# Fitting an antibody Fv to the edge of a cupin domain

A strand edge offers backbone hydrogen bonds, but when its nonpolar side chains sit among charged loops, a binder must satisfy both kinds of surface at once. That is the problem posed by the target here, a cupin type-2 domain-containing protein from a Poribacteria bacterium. All structures and binding outcomes below come from computed models of the interface, not from measurement.

Target sequence: MTFGTVYINPGQANPRHMHPNCEEIIYILSGRCDHQLGDEWHALEAGMMLRIPRGVDHCARNTGWDAVRMIIAYSAPDRETIFYDD

Starting Fv: VH: QVQLQQSGPGLVKPSQTLSLTCGISGDSVSNTDATWNWLRQSPSRGLEWLGRTLYKSSWQNDYAVSMKSRITINPDTSRNQFSLQLNSVTPEDTAVYYCARRSLILDVKNKRDLLVWGRGTLVTVSS VL: QSVLTQPPSASGTPGQRVTISCSGSSSNDGDLLVNWYQQVPGKPPKLLIYYGKFRASGVSDRFSGSKSGTSASLAISGLQSEDEADYYCEAYDVINSTRVFGGGTKLTVL

Backbone model:
């Protein structure tokens, strides 16, 4: 298992990617973002969670005013990452 | 331009320990974006993943369930290599043994190799 | 331990399209994602397709992968005599944190 935190400034996003060997759970600590999950987009704010299945492309975009802080958990200690490079 | 150089004896007697070494050029065994793997192949069992070592803040090892009681994989940062030890071998351990580098991070546009293989070492377990 | 099942053999004639299946189990974390390898006798396996659909560097677009649930397929279009080889699928076993190979498929080009 891998556990961490992510911080995204207003107007920023992480690169679109997927993890072929693990699933991911995110929990929004503060702020709000639009989160891609495959072909879907989810508006997330503090207190919400999102489960990201293995192999599904995703990214988080902070379209809000405040920094986004989230807790992340991965089901494997050896997370693989495939970047799409949009 | 990562290359792997395998070495070790090709004949091992039953009940002894099989030992192989894989040297690395063009990368570091402590590269946090790679895993260092041992595999084998035999006619009776096909391809088998045996285990791996990787460095993430500390060294971590994972072994195939069937091999956990007999296998050790050791990194050596000073020689930039990693080794396989398989204890208590039987003739069923006769196989071609491969070392391999597996990338943890890949960019689909850059098309770097996910896997780099050694050339293989035939190890025969026989009296 | 996960088990990946492949047919032991497949065949086709030059110019045809051949598919090779790989069956496993799905998990709640997504579809079966497999890597596909080609192996010519006397050489190590060569990666063709990774994680269901991505083509490895230098691999012809005649090779393609697909996946659905518990199943994955390798397709070879425009079959050539050089495609005669053994083909393996491989997947990550999430439960054991290990990798598992299928038994292999011997492809014959007639």
């Amino acid at each position: 298992m891998t556990f961490g935190t992510v911080y995204i400034n207003p107007g920023q996003a992480n690169p679109r990617h997927m993890h072929p060997n693990c699933e991911e759970i995110i929990y929004i600590l503060s702020g709000r973002c639009d989160h891609q999950l495959g072909d879907e987009w989810h508006a997330l704010e503090a207190g919400m969670m999102l489960r990201i299945p293995r192999g599904v492309d995703h990214c988080a975009r902070n379209t809000g005013w405040d920094a986004v802080r989230m807790i992340i958990a991965y089901s494997a200690p050896d997370r693989e990452t495939i970047f799409y490079d949009d | 331009q990562v290359q792997l150089q395998q070495s070790g004896p090709g004949l091992v007697k039953p009940s002894q320990t099989l030992s192989l070494t894989c040297g690395i050029s063009g990368d570091s065994v402590s590269n946090t974006d790679a895993t260092w793997n041992w595999l084998r192949q035999s006619p009776s069992r096909g391809l088998e993943w045996l285990g791996r070592t990787l460095y993430k803040s500390s060294w971590q090892n994972d072994y195939a369930v069937s091999m956990k009681s007999r296998i050790t994989i050791n990194p050596d940062t000073s020689r930039n290599q990693f080794s396989l030890q398989l204890n208590s071998v039987t003739p069923e351990d006769t196989a071609v043994y491969y070392c391999a580098r597996r990338s943890l991070i890949l960019d689909v546009k850059n098309k770097r190799d996910l896997l780099v293989w050694g050339r293989g070492t035939l190890v025969t377990v026989s009296s | 331990q996960s088990v990946l099942t492949q047919p032991p053999s497949a065949s086709g004639t030059p110019g045809q399209r051949v598919t090779i299946s790989c069956s496993g189990s799905s998990s709640n974390d997504g579809d079966l994602l497999v890597n596909w390898y080609q192996q010519v006798p006397g050489k190590p396996p060569k990666l063709l397709i990774y994680y269901g659909k991505f083509r490895a560097s230098g691999v012809s677009d005649r090779f393609s992968g697909s996946k659905s649930g518990t199943s994955a397929s390798l397709a070879i279009s425009g079959l050539q005599s050089e495609d005669e080889a053994d083909y393996y699928c491989e997947a990550y076993d999430v439960i054991n944190s290990t990798r598992v190979f299928g038994g292999g498929t011997k492809l014959t080009v007639l």

Numbering is sequential along each chain. The prefixes H: and L: mark the binder's heavy and light chains, and unprefixed residues belong to the target. At the start, CDR-H3 pairs its backbone with Thr81 and Phe83, while the light chain reaches Pro20, Arg54 and Tyr84.

## Step 1: L:L33S

L:Leu33, in CDR-L1, rests against Pro20. The predicted outcome of L:L33S for engagement of the target is a loss. The variant has no reliably modelled placement, perhaps because small, polar serine cannot cover the proline ring. The starting design stays.

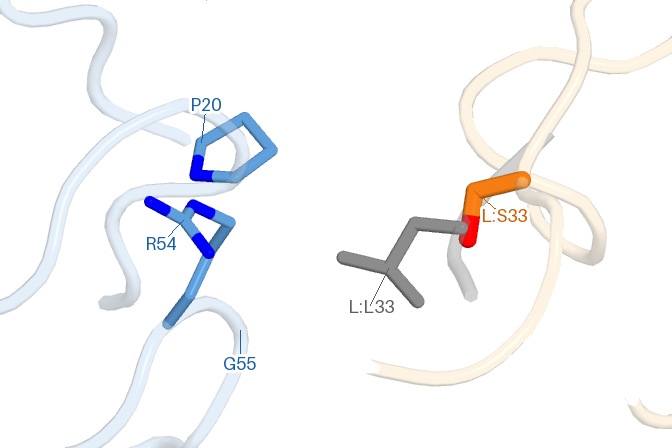
L:L33S near Pro20, Arg54 and Gly55, with the old side chain gray, the new one orange and target residues blue. In every panel, a dashed line is a polar contact in that particular model; the text goes by what most predictions agree on, which may be fewer bonds.

## Step 2: H:D107F

H:Asp107, in CDR-H3, sits near the like-charged Asp85. Calculations indicate that H:D107F favors complex formation, making it the best design so far. The new ring lies against Phe83, and both chains gain contact with Asp78, although H:Lys109 leaves Asp85. Replacing repulsion with aromatic packing probably explains the gain.

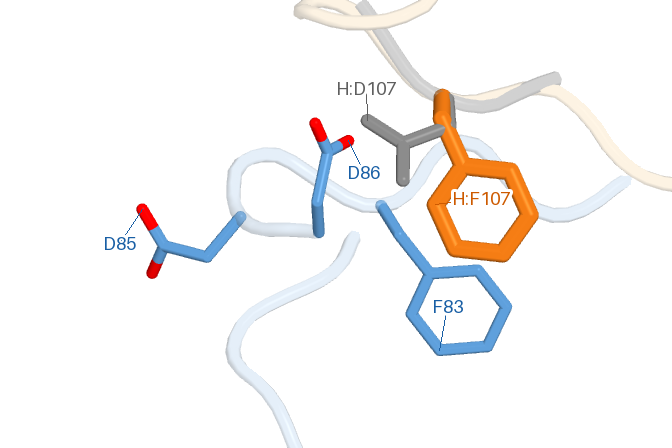
H:D107F beside Phe83, Asp85 and Asp86.

## Step 3: L:L33I

L:Leu33, the contact with Pro20, becomes its isomer. In the L:L33I variant, predicted recognition of the target is intact. Isoleucine keeps Pro20 and also reaches Arg54, suggesting that a nonpolar side chain of this size suffices. With no clear gain, leucine stays.

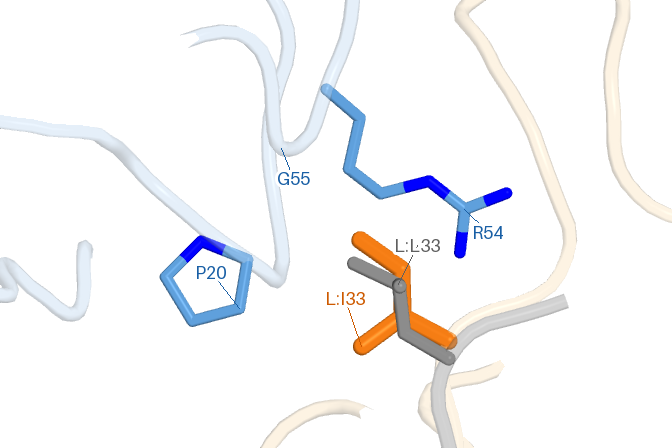
L:L33I beside Pro20, Arg54 and Gly55.

## Step 4: H:N110D, L:D29Y, L:Y51R

H:Asn110 grazes Asp86, and L:Asp29 forms a salt bridge and a backbone hydrogen bond with Arg54. L:Tyr51, in CDR-L2, covers Pro20 and Ile82 and hydrogen-bonds to Glu80. As far as modelled binding goes, the trio is severely detrimental and is dropped. No dependable complex emerges. Acid beside acid, a removed salt bridge and charge on a nonpolar patch are all plausible causes.

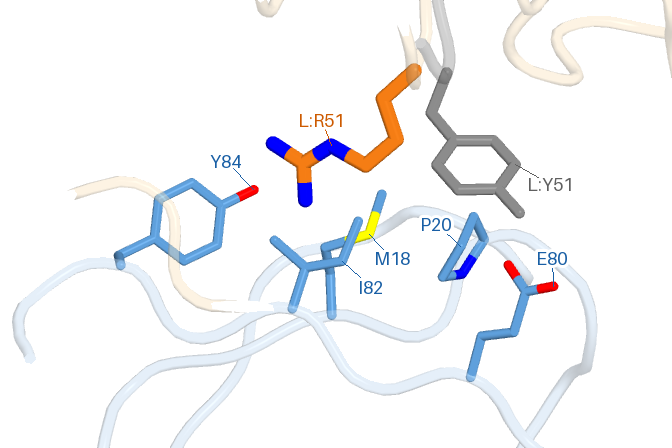
L:Y51R among Met18, Pro20, Glu80, Ile82 and Tyr84.

## Step 5: H:Q60V

H:Gln60, in CDR-H2, only brushes Pro77. The predicted effect of H:Q60V on binding is neutral. Valine makes no lasting contact, so the position seems peripheral, and glutamine stays.

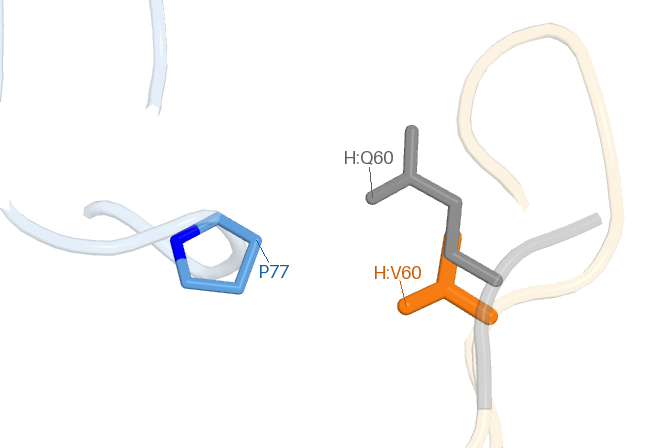
H:Q60V near Pro77.

## Step 6: H:L106I, H:L115I, L:Y92H

H:Leu106 pairs its backbone with Thr81 and Phe83 and leans on Ile82, while H:Leu115 is off the interface. L:Tyr92, in CDR-L3, touches Asn21 and Ala76 and hydrogen-bonds to Asp78. The computed outcome for target engagement is an improvement, and all three are carried forward.

H:Ile106 preserves the strand contacts, H:Ile115 stays clear of the target, and L:His92 keeps only Asn21. L:Phe54 gains Ile82, while some heavy-chain packing against Asp78 disappears. These contacts neither explain the gain clearly nor single out a mutation.

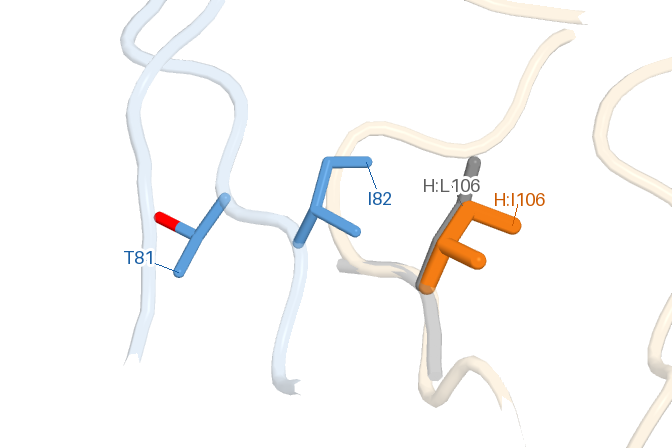
H:L106I beside Thr81 and Ile82.

## Step 7: H:V108I, L:L33F, L:Y51S

H:Val108 pairs with the Phe83 backbone and touches Tyr84. L:Leu33 meets Pro20, and L:Tyr51 spans Pro20, Ile82 and Glu80. Calculations indicate that this set disfavors complex formation, so it is discarded. H:Ile108 adds packing with Ile82 and Phe83, but L:Phe33 shifts to Arg54 and Gly55, and L:Ser51 loses Glu80 and hardly reaches the rest. Uncovering Pro20 may outweigh the added packing.

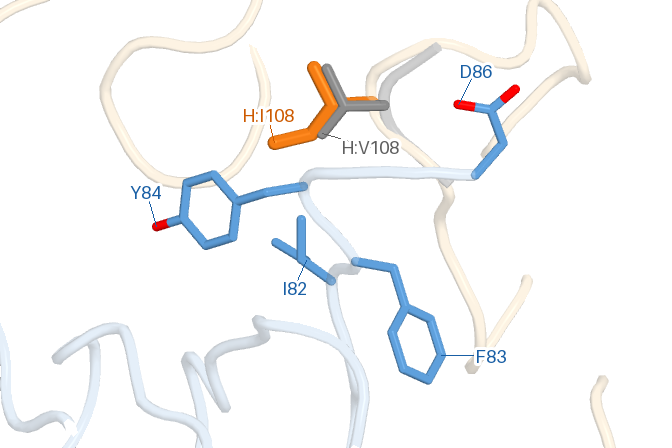
H:V108I among Ile82, Phe83, Tyr84 and Asp86.

## Step 8: H:I105V

H:Ile105 lies against Phe83. In the H:I105V variant, modelled recognition is essentially unchanged. Valine still reaches the ring, and L:Ser27 gains a hydrogen bond to Arg54. The extra carbon appears dispensable, but isoleucine remains.

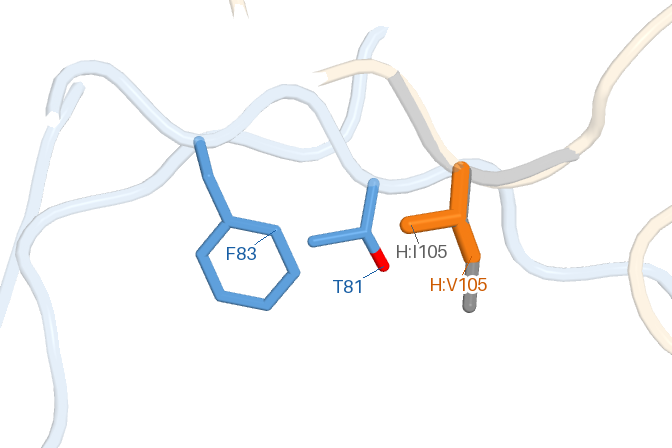
H:I105V beside Thr81 and Phe83.

## Step 9: L:S97N

L:Ser97, in CDR-L3, has no persistent target contact. As far as predicted binding goes, L:S97N is beneficial and joins the best design so far. Asparagine hydrogen-bonds to Asp78, probably because its longer, neutral side chain brings a donor within reach of the carboxylate.

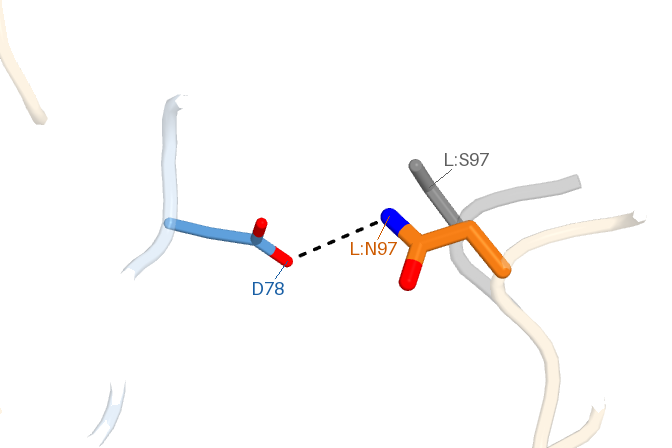
L:S97N beside Asp78.

## Step 10: H:R112K

H:Arg112, in CDR-H3, does not engage the target steadily. The computed effect of H:R112K on binding is neutral. Lysine keeps the charge and is equally uninvolved, which likely explains the tie. Arginine stays.

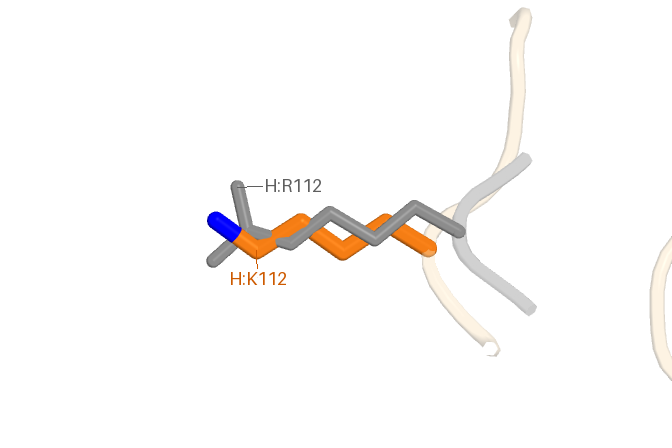
H:R112K, with no target residue close enough to draw.

## Step 11: H:F107I, H:V108I, L:Y51A

H:Phe107 and H:Val108 lie along Phe83 and Tyr84, and L:Tyr51 links Pro20 and Ile82 with Glu80. The predicted outcome for engagement is a loss, and none is kept. Both isoleucines retain their neighbors and add others, but L:Ala51 only skims the nonpolar patch and cannot bond to Glu80. Losing the tyrosine is a plausible cause, though it is not isolated.

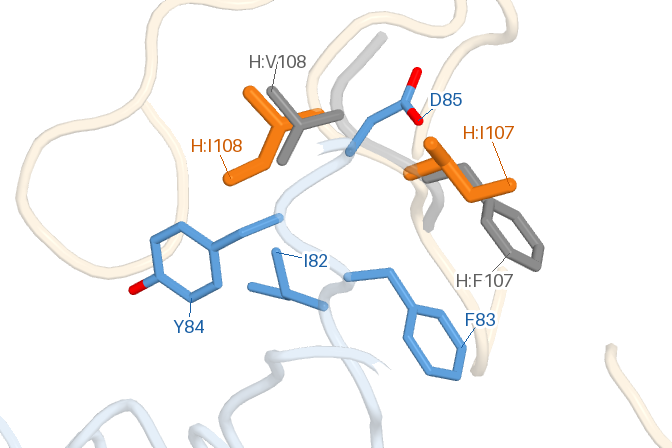
H:V108I and H:F107I along Ile82, Phe83, Tyr84 and Asp85.

## Step 12: L:R99H

L:Arg99, in CDR-L3, began with a salt bridge to Glu80 but now only grazes it. Calculations indicate that L:R99H is neutral toward complex formation, so it is not adopted here. Histidine holds no stable contact, and L:Val94 gains Asn21. The arginine apparently contributes little at this stage.

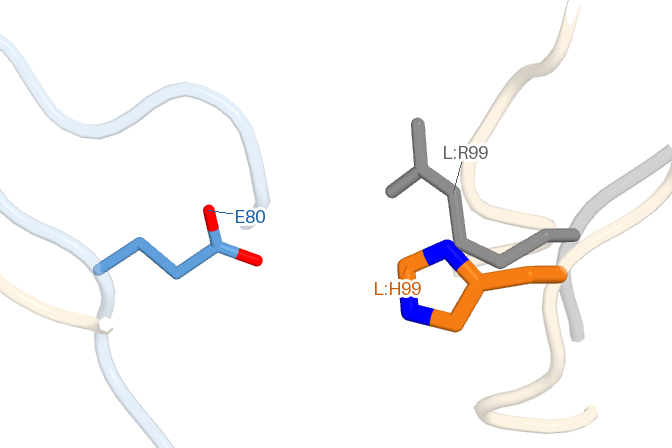
L:R99H near Glu80.

## Step 13: L:D31N, L:K53N, L:R99H

L:Asp31 hydrogen-bonds to Arg54 through its own backbone. L:Lys53 and L:Arg99 lightly touch Tyr84 and Glu80, respectively. In this variant, predicted recognition is better, and all three mutations are kept.

L:Asn31 adds a hydrogen bond to the Arg54 backbone, L:Asn53 leaves the target, and L:His99 remains marginal. Elsewhere, salt bridges form from H:Arg102 to Glu80 and from H:Lys109 to Asp85, and L:His92 hydrogen-bonds to Glu80. This polar network may account for the gain. Since L:R99H alone was neutral, at least one of the asparagines probably contributes.

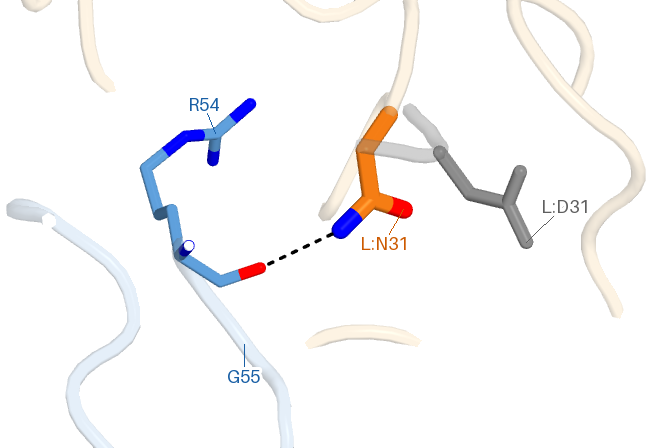
L:D31N beside Arg54 and Gly55.

## Step 14: H:V108I, L:S27G, L:L33V

H:Val108 contacts Phe83 and Tyr84, L:Ser27 hydrogen-bonds to Arg54, and L:Leu33 covers Pro20. As far as computed binding goes, the combination is detrimental and is set aside. H:Ile108 adds nothing new, L:Gly27 gives up the hydrogen bond as L:Ser26 makes one, and L:Val33 misses Pro20. Exposing that proline again may be the cost.

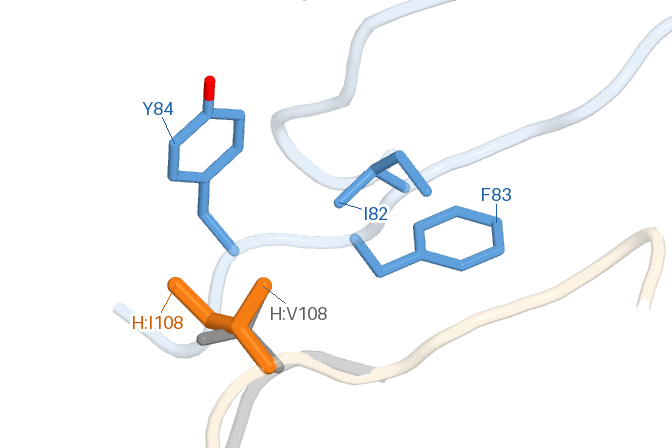
H:V108I beside Ile82, Phe83 and Tyr84.

## Step 15: H:F107L, L:F54W, L:H92R

H:Phe107 meets Phe83, L:Phe54 in CDR-L2 spans Ile82 and Tyr84, and L:His92 touches Asn21 and bonds to Glu80. The predicted effect on binding is negative, and the set is dropped. H:Leu107 keeps Phe83, but L:Trp54 loses Ile82. L:Arg92 forms salt bridges with Asp78 and Glu80, while those from H:Arg102 and H:Lys109 vanish. The new charge may be displacing existing partners rather than adding to them.

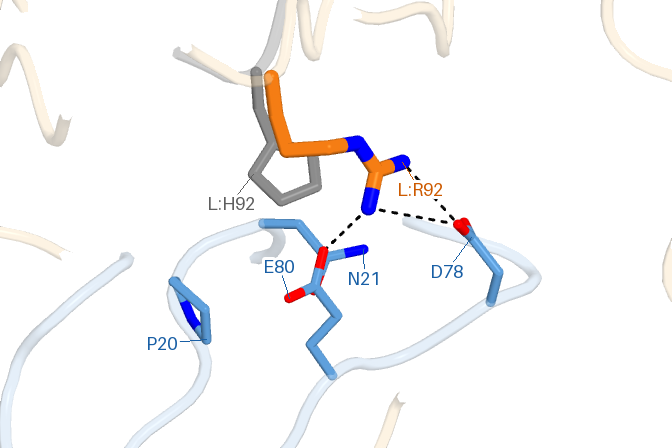
L:H92R among Pro20, Asn21, Asp78 and Glu80.

## Step 16: H:F107K, L:F54Y, L:N97D

H:Phe107 rests on Phe83, L:Phe54 covers Ile82 and Tyr84, and L:Asn97 now only brushes Pro77 and Asp78. The modelled outcome for engagement is a large loss, so nothing is kept. H:Lys107 still touches Phe83, L:Tyr54 hydrogen-bonds to Tyr84 but leaves Ile82, and L:Asp97 puts negative charge beside Asp78. Repulsion and poorer nonpolar packing could both contribute.

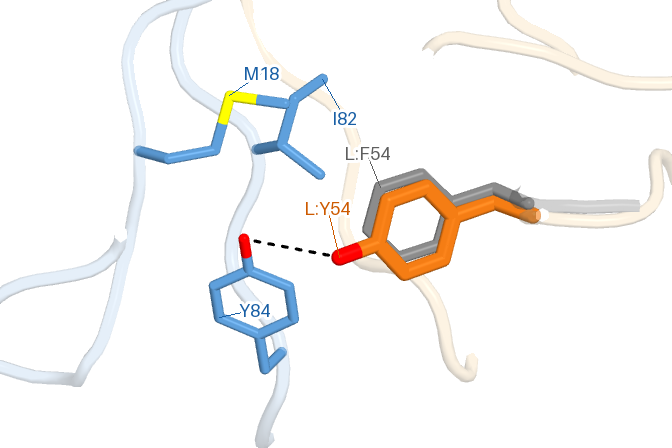
L:F54Y near Met18, Ile82 and Tyr84.

## Step 17: H:K56S, L:F54V, L:H92A

H:Lys56, in CDR-H2, skims Pro77. L:Phe54 lies across Ile82 and Tyr84, and L:His92 engages Asn21 and Glu80. Calculations indicate that these mutations strongly disfavor complex formation, and they are discarded. H:Ser56 stays marginal, L:Val54 scarcely reaches Tyr84, and L:Ala92 loses its target contacts. The H:Arg102 and H:Lys109 salt bridges also go. Shrinking two contacting rings together is the likeliest cause.

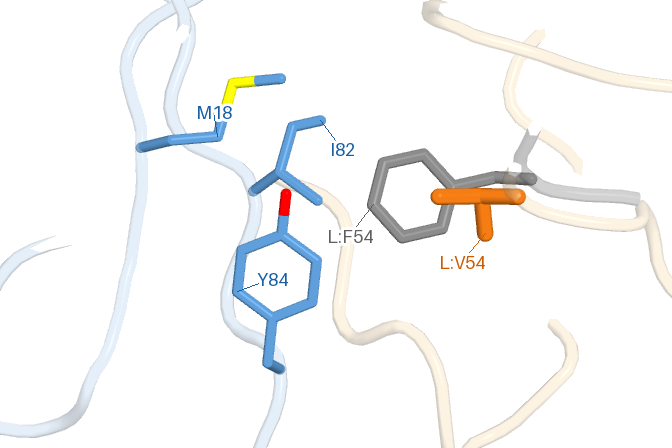
L:F54V near Met18, Ile82 and Tyr84.

## The resulting design

The best design overall comes from step 13 and carries H:L106I, H:D107F, H:L115I, L:D31N, L:K53N, L:Y92H, L:S97N and L:R99H. It is predicted to bind far better than the start, with a confidently modelled interface.

Final Fv: VH: QVQLQQSGPGLVKPSQTLSLTCGISGDSVSNTDATWNWLRQSPSRGLEWLGRTLYKSSWQNDYAVSMKSRITINPDTSRNQFSLQLNSVTPEDTAVYYCARRSLIIFVKNKRDLIVWGRGTLVTVSS VL: QSVLTQPPSASGTPGQRVTISCSGSSSNDGNLLVNWYQQVPGKPPKLLIYYGNFRASGVSDRFSGSKSGTSASLAISGLQSEDEADYYCEAHDVINNTHVFGGGTKLTVL

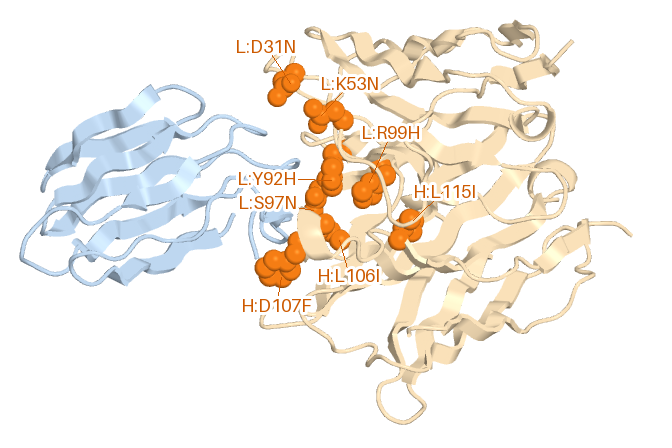
The final complex, with the target pale blue, the binder pale orange and side chains that differ from the start as orange spheres.

## What this target wants from a binder

The predictions favor a CDR-H3 whose backbone pairs with Thr81 and Phe83 through H:Leu104, H:Ile106 and H:Val108. Nonpolar side chains suit this stretch, with isoleucine or valine at H:105 and phenylalanine at H:107. They also favor leucine or isoleucine at L:33 over Pro20, tyrosine at L:51 across Met18, Pro20, Ile82 and Glu80, and phenylalanine at L:54 across Ile82 and Tyr84. The evidence for those last two rings comes only from combined mutations.

Around this core, the models favor complementary polar groups. H:Arg52 and L:Asn97 lie by Asp78, H:Arg102 and L:His92 meet Glu80, and H:Lys109 meets Asp85. Arg54 is held by L:Asp29, L:Ser27 and L:Asn31.

The predictions argue against placing acids beside Asp78 or Asp85, uncovering Pro20 or Ile82, and adding salt bridges at the expense of existing ones. Single swaps at the peripheral positions H:60, L:99 and H:112 make little computed difference.